Designing a minibinder against RuvA

A tyrosine stands out on the stretch of RuvA examined here, an aromatic ring with a hydrogen-bonding tip among strands rich in leucine and valine. RuvA is a subunit of the bacterial complex that drives branch migration at Holliday junctions, and this version comes from Alphaproteobacteria. Every structure and binding outcome below is a prediction, with nothing measured in an experiment.

The target sequence: MIAQLSGRLVSADLTNLILDVQGVGYLIHATGRTLAQIGQPGDMVTLVTELLVREDSLTLYGFKDTAEQAAFRMLQTVQGVGAKAALSILTTLPADELSQAILAGDKAMVSRADGIGPKLAQRIINELAHKLPASLNTGPAPFDLASAGGLEGCG

The starting binder, 74 residues long: SKLVVIDAKDLLAFYRAFREELRKEGLDAEELFAQGDSREAKRALERVLKKNKLDYPVDGVFPVFREIARALRQ

The two are predicted to dock like this:
């Protein structure tokens, strides 16, 4: 599935941006890292996007690249990690650093993210440590989450 | 001229109402928006927007409705 939006950046703050897609403004949630790199109002921007569909809402998330999106999806496979928590983690740790922390069992690194306590950090590590190779090679997730040489040496 | 901002709650409700309007015409929104040729889907969207007096530009709504339709087909 290809999921991206292109448009003119209207504004960005600490947690979301508004993208003008041919006269329709979309509120897009993103990591703080992506928001810092998104550009200036008036710039044409293309974001990799994810739609989360719930019973009473549909929320649009935007990512700078497919690695960030893959990490966002992977994090939400963990019980107790929703979209807000996943964005918090990726604001604190880029996708490659998150992968390194998971492979190293570094609970303290993962718990640096706001709203992530020691129990949830340990669950994230436990559940994702064996999924990283699969996430690199399968599904809609891009392979460059911890892929192109980033896993070498982690064993 | 005026930017129309769609809130997340309104977006889902809007898509579902659109799907229901198409269903009354015997059309499946997820199938229609998954097609490579977007002309029929855009015409259907324009028709439904006009019928419901919604002031959203078709070309601004279409890309997101296509992504919603693709997500719901899976």
């Amino acid at each position: 599935m290809i999921a991206q939006l292109s448009g003119r950046l209207v504004s960005a703050d600490l947690t979301n941006l508004i993208l003008d897609v041919q006269g329709v403004g979309y509120l897009i949630h993103a990591t703080g890292r992506t928001l810092a790199q998104i550009g200036q109002p008036g710039d044409m921007v293309t974001l990799v996007t994810e739609l989360l569909v719930r019973e009473d809402s549909l929320t649009l998330y935007g990512f700078k690249d497919t690695a960030e999106q893959a990490a966002f999806r992977m994090l939400q496979t963990v019980q107790g990690v929703g979209a807000k928590a996943a964005l918090s983690i990726l604001t604190t740790l880029p996708a490659d650093e998150l992968s390194q922390a998971i492979l190293a069992g570094d609970k303290a690194m993962v718990s640096r993210a706001d709203g992530i306590g020691p129990k949830l950090a340990q669950r994230i590590i436990n559940e994702l440590a064996h999924k990283l190779p699969a996430s690199l090679n399968t599904g809609p997730a891009p392979f460059d989450l911890a892929s192109a040489g980033g896993l070498e040496g982690c064993g | 001229s005026k930017l129309v901002v769609i809130d997340a709650k309104d977006l889902l409700a809007f898509y579902r109402a659109f799907r229901e309007e198409l269903r009354k015409e015997g059309l499946d929104a997820e199938e229609l928006f998954a097609q490579g040729d977007s002309r029929e889907a855009k015409r259907a969207l324009e028709r439904v927007l006009k019928k419901n007096k919604l002031d959203y530009p078709v070309d601004g709504v279409f890309p997101v409705f296509r992504e919603i339709a693709r997500a719901l087909r899976q």

That tyrosine is the target's Tyr26. In the starting model, the binder's N-terminal loop runs alongside the target's Gly23, Val24 and Gly25, making backbone hydrogen bonds with both glycines. The binder's first helix rests against the target's Leu58, while its fourth helix crosses Tyr26 and reaches Leu5 and Leu51 of the target. Each variant is made from the best design so far and compared with it.

1. Threonine in place of the binder's Gly60 scores below the starting design. The glycine sits in the fourth helix, where its backbone hydrogen-bonds to the target's Tyr26, and the variant yields no reliable model of the complex. Glycine lets a backbone come very close to its neighbor, so a branched side chain may simply be in the way. The glycine stays.

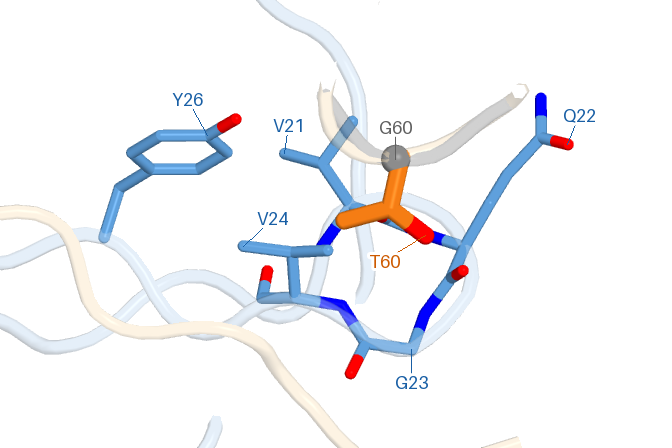
Threonine in place of Gly60, laid onto the earlier design's pose near the target's Val24 and Tyr26, with the old side chain gray, the new one orange and target residues blue. These views use one predicted model apiece and draw its polar contacts as dashes; the text counts only contacts that most of the models share.

2. Leucine in place of Val5, in the binder's N-terminal loop, makes no real difference to the prediction. Either side chain lies against the target's Gly25, so the extra carbon finds no new partner. Elsewhere, the binder's Arg70 slips off the target's Met1 at no apparent cost. The mutation is not kept.

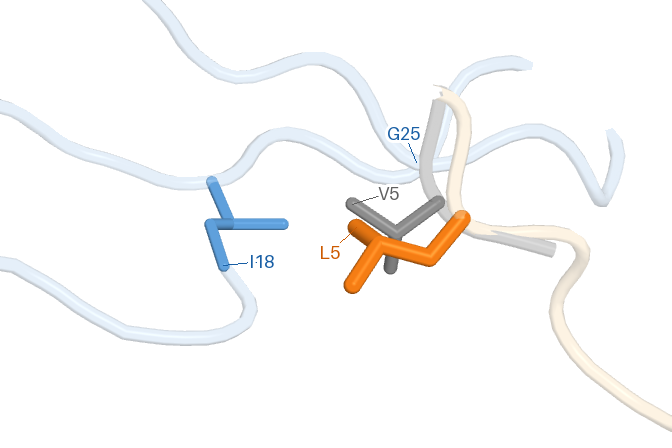
Leucine in place of Val5, with the target's Ile18 and Gly25.

3. Valine in place of Ile6, valine in place of Leu11 and glutamate in place of Pro63 are together computed to be unfavorable. Originally, the binder's Ile6 covers the target's Val24 and pairs with the Gly25 backbone, while binder Leu11 meets target Leu58 and binder Pro63 grazes target Leu5. The variant cannot be placed with confidence. Shortening two hydrophobic side chains could loosen the fit, and a charge may be unwelcome near a leucine, but the effects cannot be separated. All three are dropped.

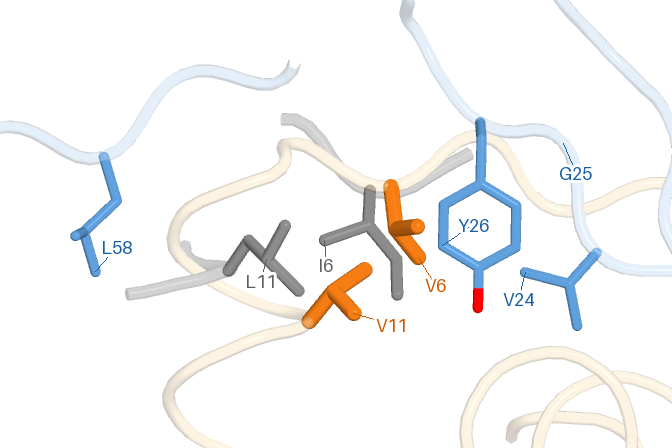
Valine in place of Ile6 and of Leu11, with the target's Val24, Gly25, Tyr26 and Leu58.

4. Lysine in place of Glu67 with phenylalanine in place of Ile68 is a predicted loss. Both belong to the binder's fourth helix, where the glutamate lies on the target's Ala3 and Leu51 and the isoleucine on its Leu51 and Leu58. No dependable pose emerges after the change. The ring might be too bulky for the space between the leucines, or the reversed charge might be responsible. Neither is carried forward.

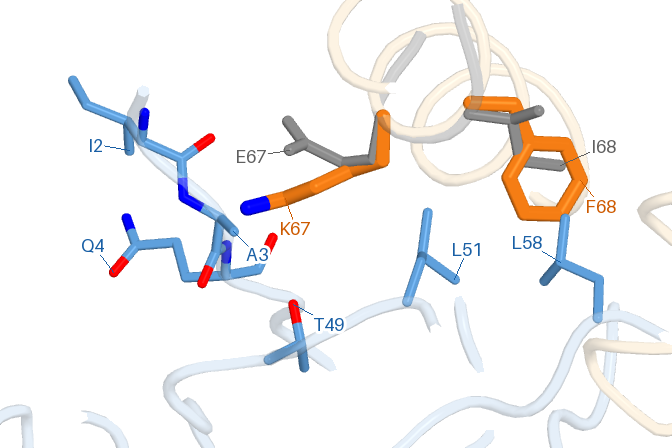
Lysine in place of Glu67 and phenylalanine in place of Ile68, laid onto the earlier design's pose near the target's Ala3, Leu51 and Leu58.

5. With valine in place of Ala8, glutamate in place of Lys9 and leucine in place of Arg70, the binder scores about level with the start. In the first helix, the valine settles onto the target's Leu58 and Thr59, where alanine only brushed Leu58. The glutamate gives up the lysine's faint contact with the target's Asp56, as might be expected of like charges. The leucine touches the target's Met1, just as arginine did. Small effects may cancel here, and the starting design stands.

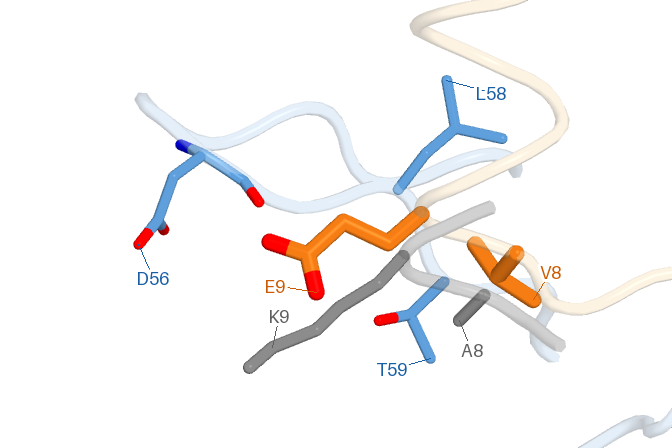
Valine in place of Ala8 and glutamate in place of Lys9, with the target's Asp56, Leu58 and Thr59.

6. Histidine in place of the binder's Leu3 leaves the prediction essentially unchanged. The leucine spreads over the target's Val10, Asp20 and the stretch from Gly23 to Gly25, whereas histidine only skims Val10. Giving up so much contact without a penalty suggests that this side chain, near the end of the chain, contributes less than its footprint implies. Leucine remains.

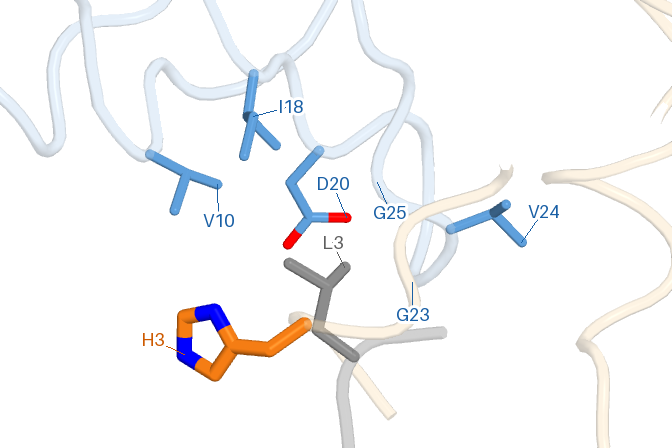
Histidine in place of Leu3, with the target's Val10, Asp20, Val24 and Gly25.

7. Phenylalanine in place of Asp59 scores below the best design so far. The aspartate, near the beginning of the binder's fourth helix, makes only glancing contact with the target's Gln22, and the variant has no trustworthy pose. So faint a contact does not explain the result. Aspartate often stabilizes the first turn of a helix, so the cost may lie within the binder itself. The mutation is discarded.

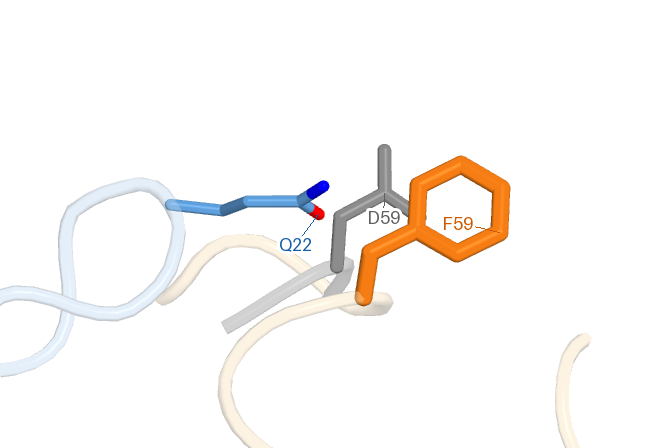
Phenylalanine in place of Asp59, with the target's Gln22.

8. Arginine in place of the binder's Lys9 is computed to be neutral. Lysine brushes the target's Asp56, and arginine brushes both Asp56 and Ser57. The positive charge is preserved, but neither residue engages firmly, which fits a position on the rim of the interface. Lysine is retained.

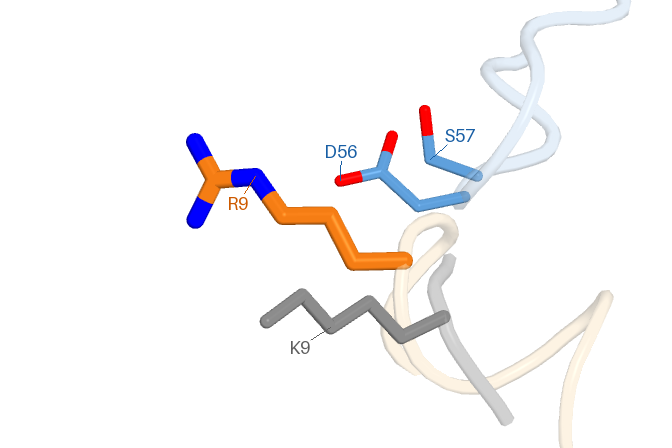
Arginine in place of Lys9, with the target's Asp56 and Ser57.

9. A predicted loss comes with arginine in place of Leu11. From the binder's first helix, the leucine presses on the target's Leu58, and with arginine the complex is no longer confidently modelled. Burying a charge against a hydrocarbon surface is costly, and that is the likely problem here. The binder keeps its leucine.

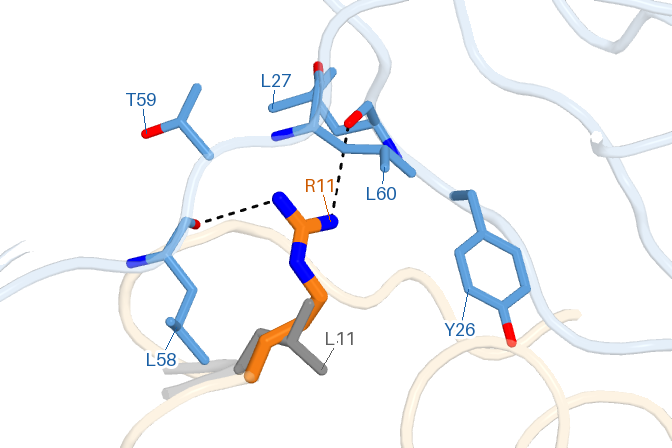
Arginine in place of Leu11, with the target's Tyr26, Leu27, Leu58 and Leu60.

10. Tyrosine in place of Leu3, serine in place of Gly60 and alanine in place of Pro63 are computed to be unfavorable as a set. These binder positions originally meet the target around Val24, Tyr26 and Leu5, respectively, and the variant's placement is uncertain. Serine is a reasonable suspect, since threonine at the same position lost on its own, but the other two mutations are not cleared. None is adopted.

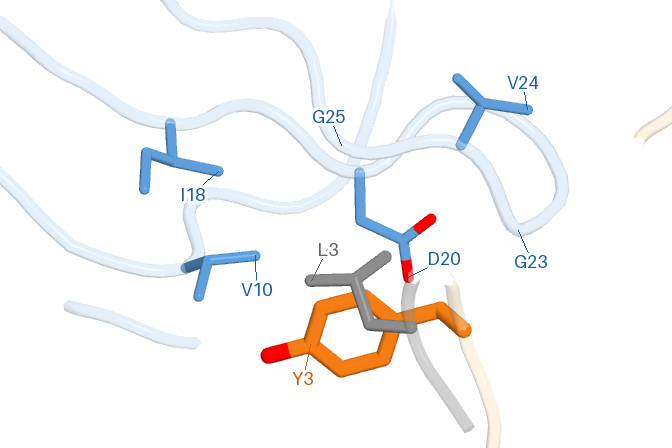
Tyrosine in place of Leu3, with the target's Val10, Asp20, Val24 and Gly25.

11. Arginine in place of Val4, in the binder's N-terminal loop, scores above the starting design. The valine's backbone hydrogen-bonds to the target's Gly23 and Gly25, while the arginine's keeps only the link to Gly25. Next door, the binder's Val5 gains contact with the target's Ile18. The arginine side chain has no clear partner, so the contacts offer little explanation, though the loop may sit a little differently. This becomes the best design so far.

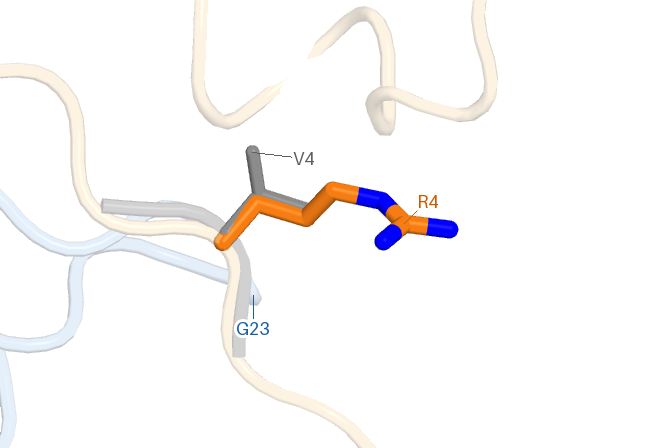
Arginine in place of Val4, with the target's Gly23.

12. Glycine in place of the binder's Ala8 brings a predicted gain. Alanine lightly touches the target's Ser57, Leu58 and Thr59, whereas glycine forms a backbone-to-backbone hydrogen bond with Leu58. Removing the methyl group probably lets the two main chains approach closely enough for that bond. The binder's Pro57 loses its contact with the target's Val24 along the way. The glycine is carried forward with Arg4.

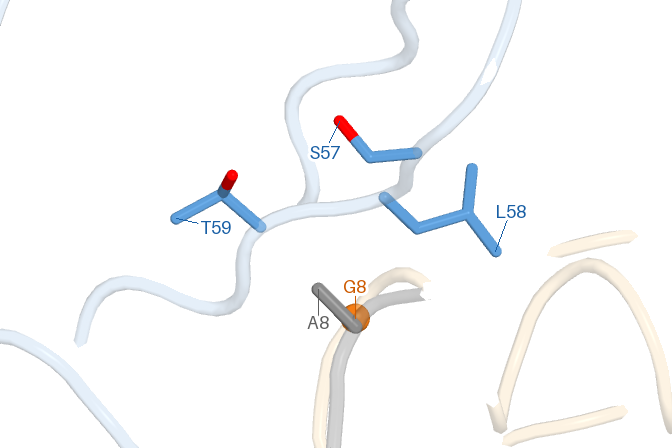
Glycine in place of Ala8, with the target's Ser57, Leu58 and Thr59.

13. The variant with valine in place of Pro63 scores below the best design so far. By now this proline in the binder's fourth helix rests on the target's Leu5. Valine meets the target's Val21 instead, and the binder's Asp59 picks up the target's Gln22. The trade suggests that proline's ring holds this part of the helix in a more useful position, consistent with the losing variants that carried glutamate or alanine here. Proline stays.

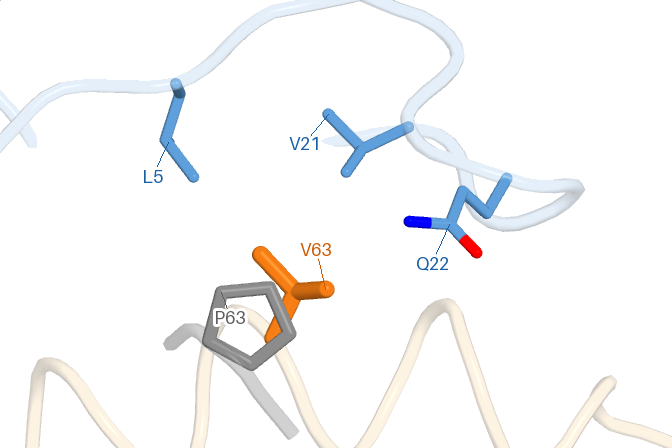
Valine in place of Pro63, with the target's Leu5, Val21 and Gln22.

14. Methionine in place of Leu72 is neither a predicted gain nor a loss. At the far end of the binder's fourth helix, both residues only just reach the target's Val53. One hydrophobic side chain seems as good as the other at this edge, and the leucine is left alone.

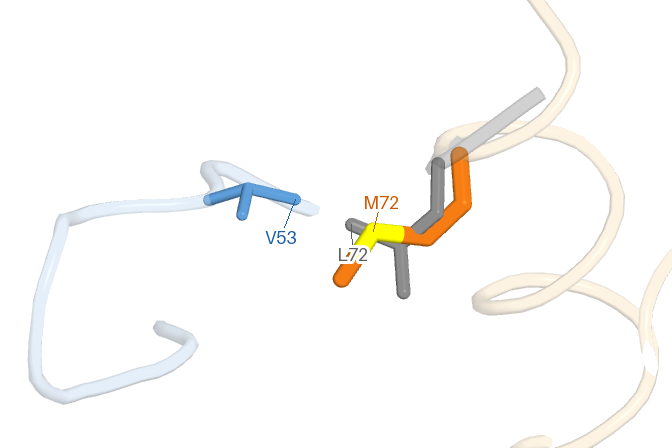
Methionine in place of Leu72, with the target's Val53.

15. Leucine in place of Val61 together with methionine in place of Glu67 is computed to be favorable. The binder's valine merely grazed the target's Val24 and Tyr26, while leucine sits firmly on Val24. Methionine keeps the glutamate's contact with the target's Ala3 and adds Leu5, and an uncharged, flexible chain plausibly suits that nonpolar surface. The binder's Pro57 and Asp59 also gain contact with the target's Val24 and Gln22, while binder Arg16 loses its hydrogen bond to the backbone of target Glu55. Both mutations are kept, with the credit undivided.

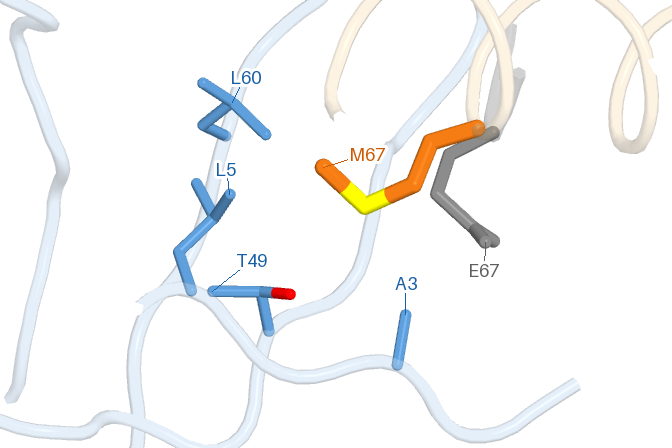
Methionine in place of Glu67, with the target's Ala3, Leu5, Thr49 and Leu60.

16. Alanine in place of Arg4, alanine in place of Gly8 and isoleucine in place of Leu11 add up to a large predicted loss. The binder's Ala8 touches the target's Leu58 without the glycine's hydrogen bond, and Ile11 holds the target's Leu58 but no longer reaches its Leu60. The binder's Val5, Val64 and Met67 also come off the target's Gly25, Leu5 and Ala3. New hydrogen bonds, including one from the binder's Ala4 to the target's Gly23, do not compensate. Removing two residues that each brought a gain probably matters, though no single mutation can be blamed. The variant is set aside.

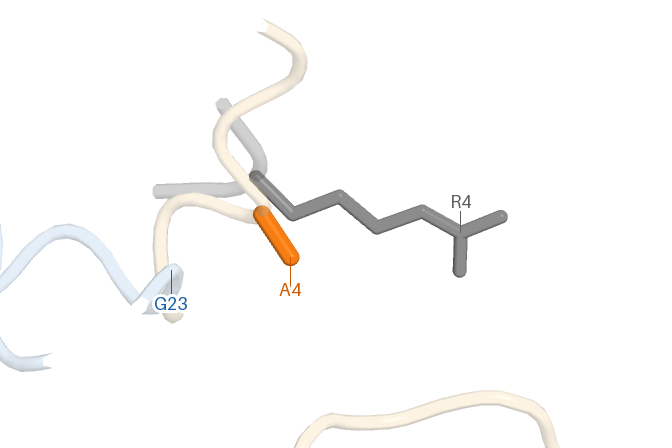
Alanine in place of Arg4, with the target's Gly23.

17. With tyrosine in place of Gly8, phenylalanine in place of Ser38 and leucine in place of Glu40, the binder scores above the best design so far. The glycine's backbone bond to the target's Leu58 gives way to a ring that lies against Leu27, Leu58 and Leu60 and a hydrogen bond to the Leu27 backbone. Positions 38 and 40, in the binder's third helix, have no lasting target contact before or after. The binder's Met67 gains the target's Leu51 and Leu60, and binder Val64 gains a backbone hydrogen bond to target Tyr26, although binder Leu61 loosens from target Val24. Tyrosine is the likeliest contributor, but it is not tested alone. All three are carried forward.

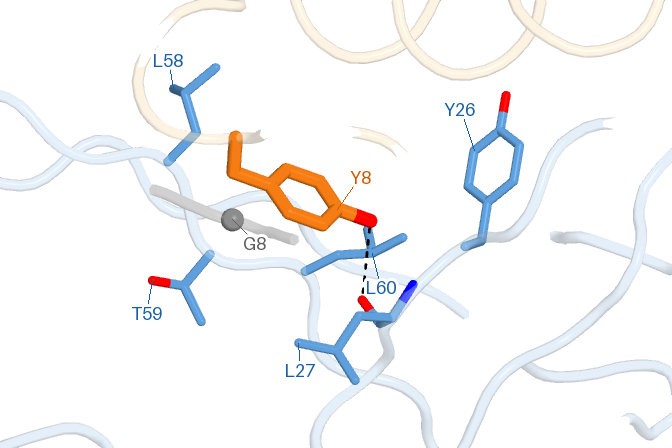
Tyrosine in place of Gly8, with the target's Tyr26, Leu27, Leu58 and Leu60.

18. Tyrosine in place of the binder's Leu61 is computed to be unfavorable. The leucine now only skims the target's Val24 and Tyr26. The new ring does rest on Val24, and the binder's Asp59 regains the target's Gln22, but the binder's Tyr56 loses its own contact with Val24. The larger side chain may be displacing a useful neighbor. Leucine stays.

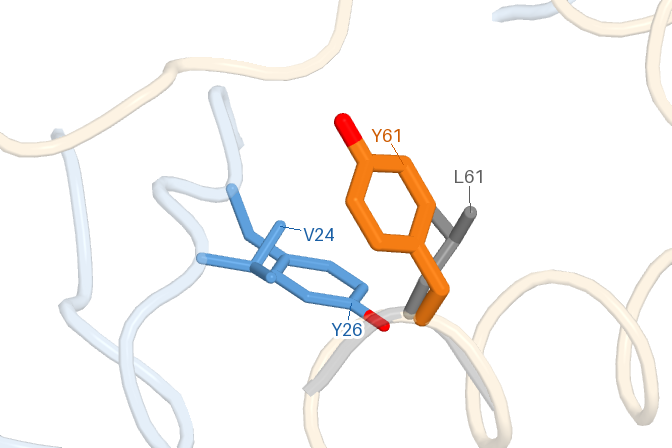
Tyrosine in place of Leu61, with the target's Val24 and Tyr26.

The overall best is variant 17, which scores far above the start and has a confidently predicted interface. Its new residues are Arg4, Tyr8, Phe38, Leu40, Leu61 and Met67.

The final sequence: SKLRVIDYKDLLAFYRAFREELRKEGLDAEELFAQGDFRLAKRALERVLKKNKLDYPVDGLFPVFRMIARALRQ

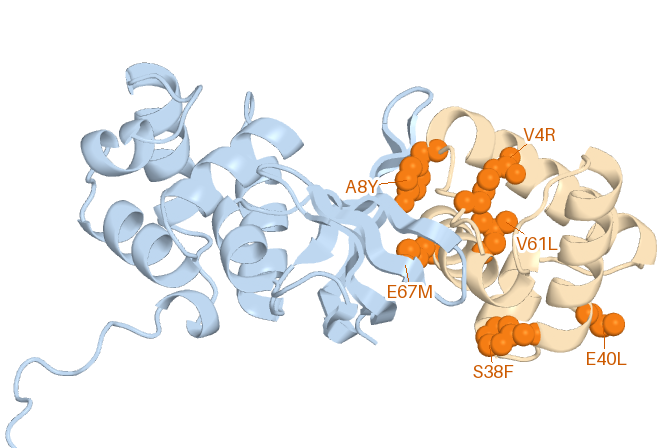
The final complex, with the target pale blue, the binder pale orange and the side chains that differ from the start as orange spheres.

The predictions favor a binder that combines backbone hydrogen bonds with well-fitted hydrophobic side chains. Binder residues 4 and 6 pair with the backbone of the target's Gly25, with arginine preferred at 4 and isoleucine at 6 covering the target's Val24 and Tyr26. That tyrosine hydrogen-bonds to the binder's backbone at Gly60 and Val64, and position 60 appears to need glycine.

The target's Leu27, Leu51, Leu58 and Leu60 offer a broad nonpolar surface, covered in the best model by the binder's Tyr8, Leu11, Leu12, Met67 and Ile68. At binder position 8, the residues in the improved variants both hydrogen-bond to the target's backbone: glycine by coming close, and tyrosine by reaching out while also packing. Binder positions 5, 9 and 72 tolerate conservative swaps without benefit. The models argue against a charge at binder position 11, a side chain at 60, the replacement of Pro63, and aromatic rings at 59 or 61.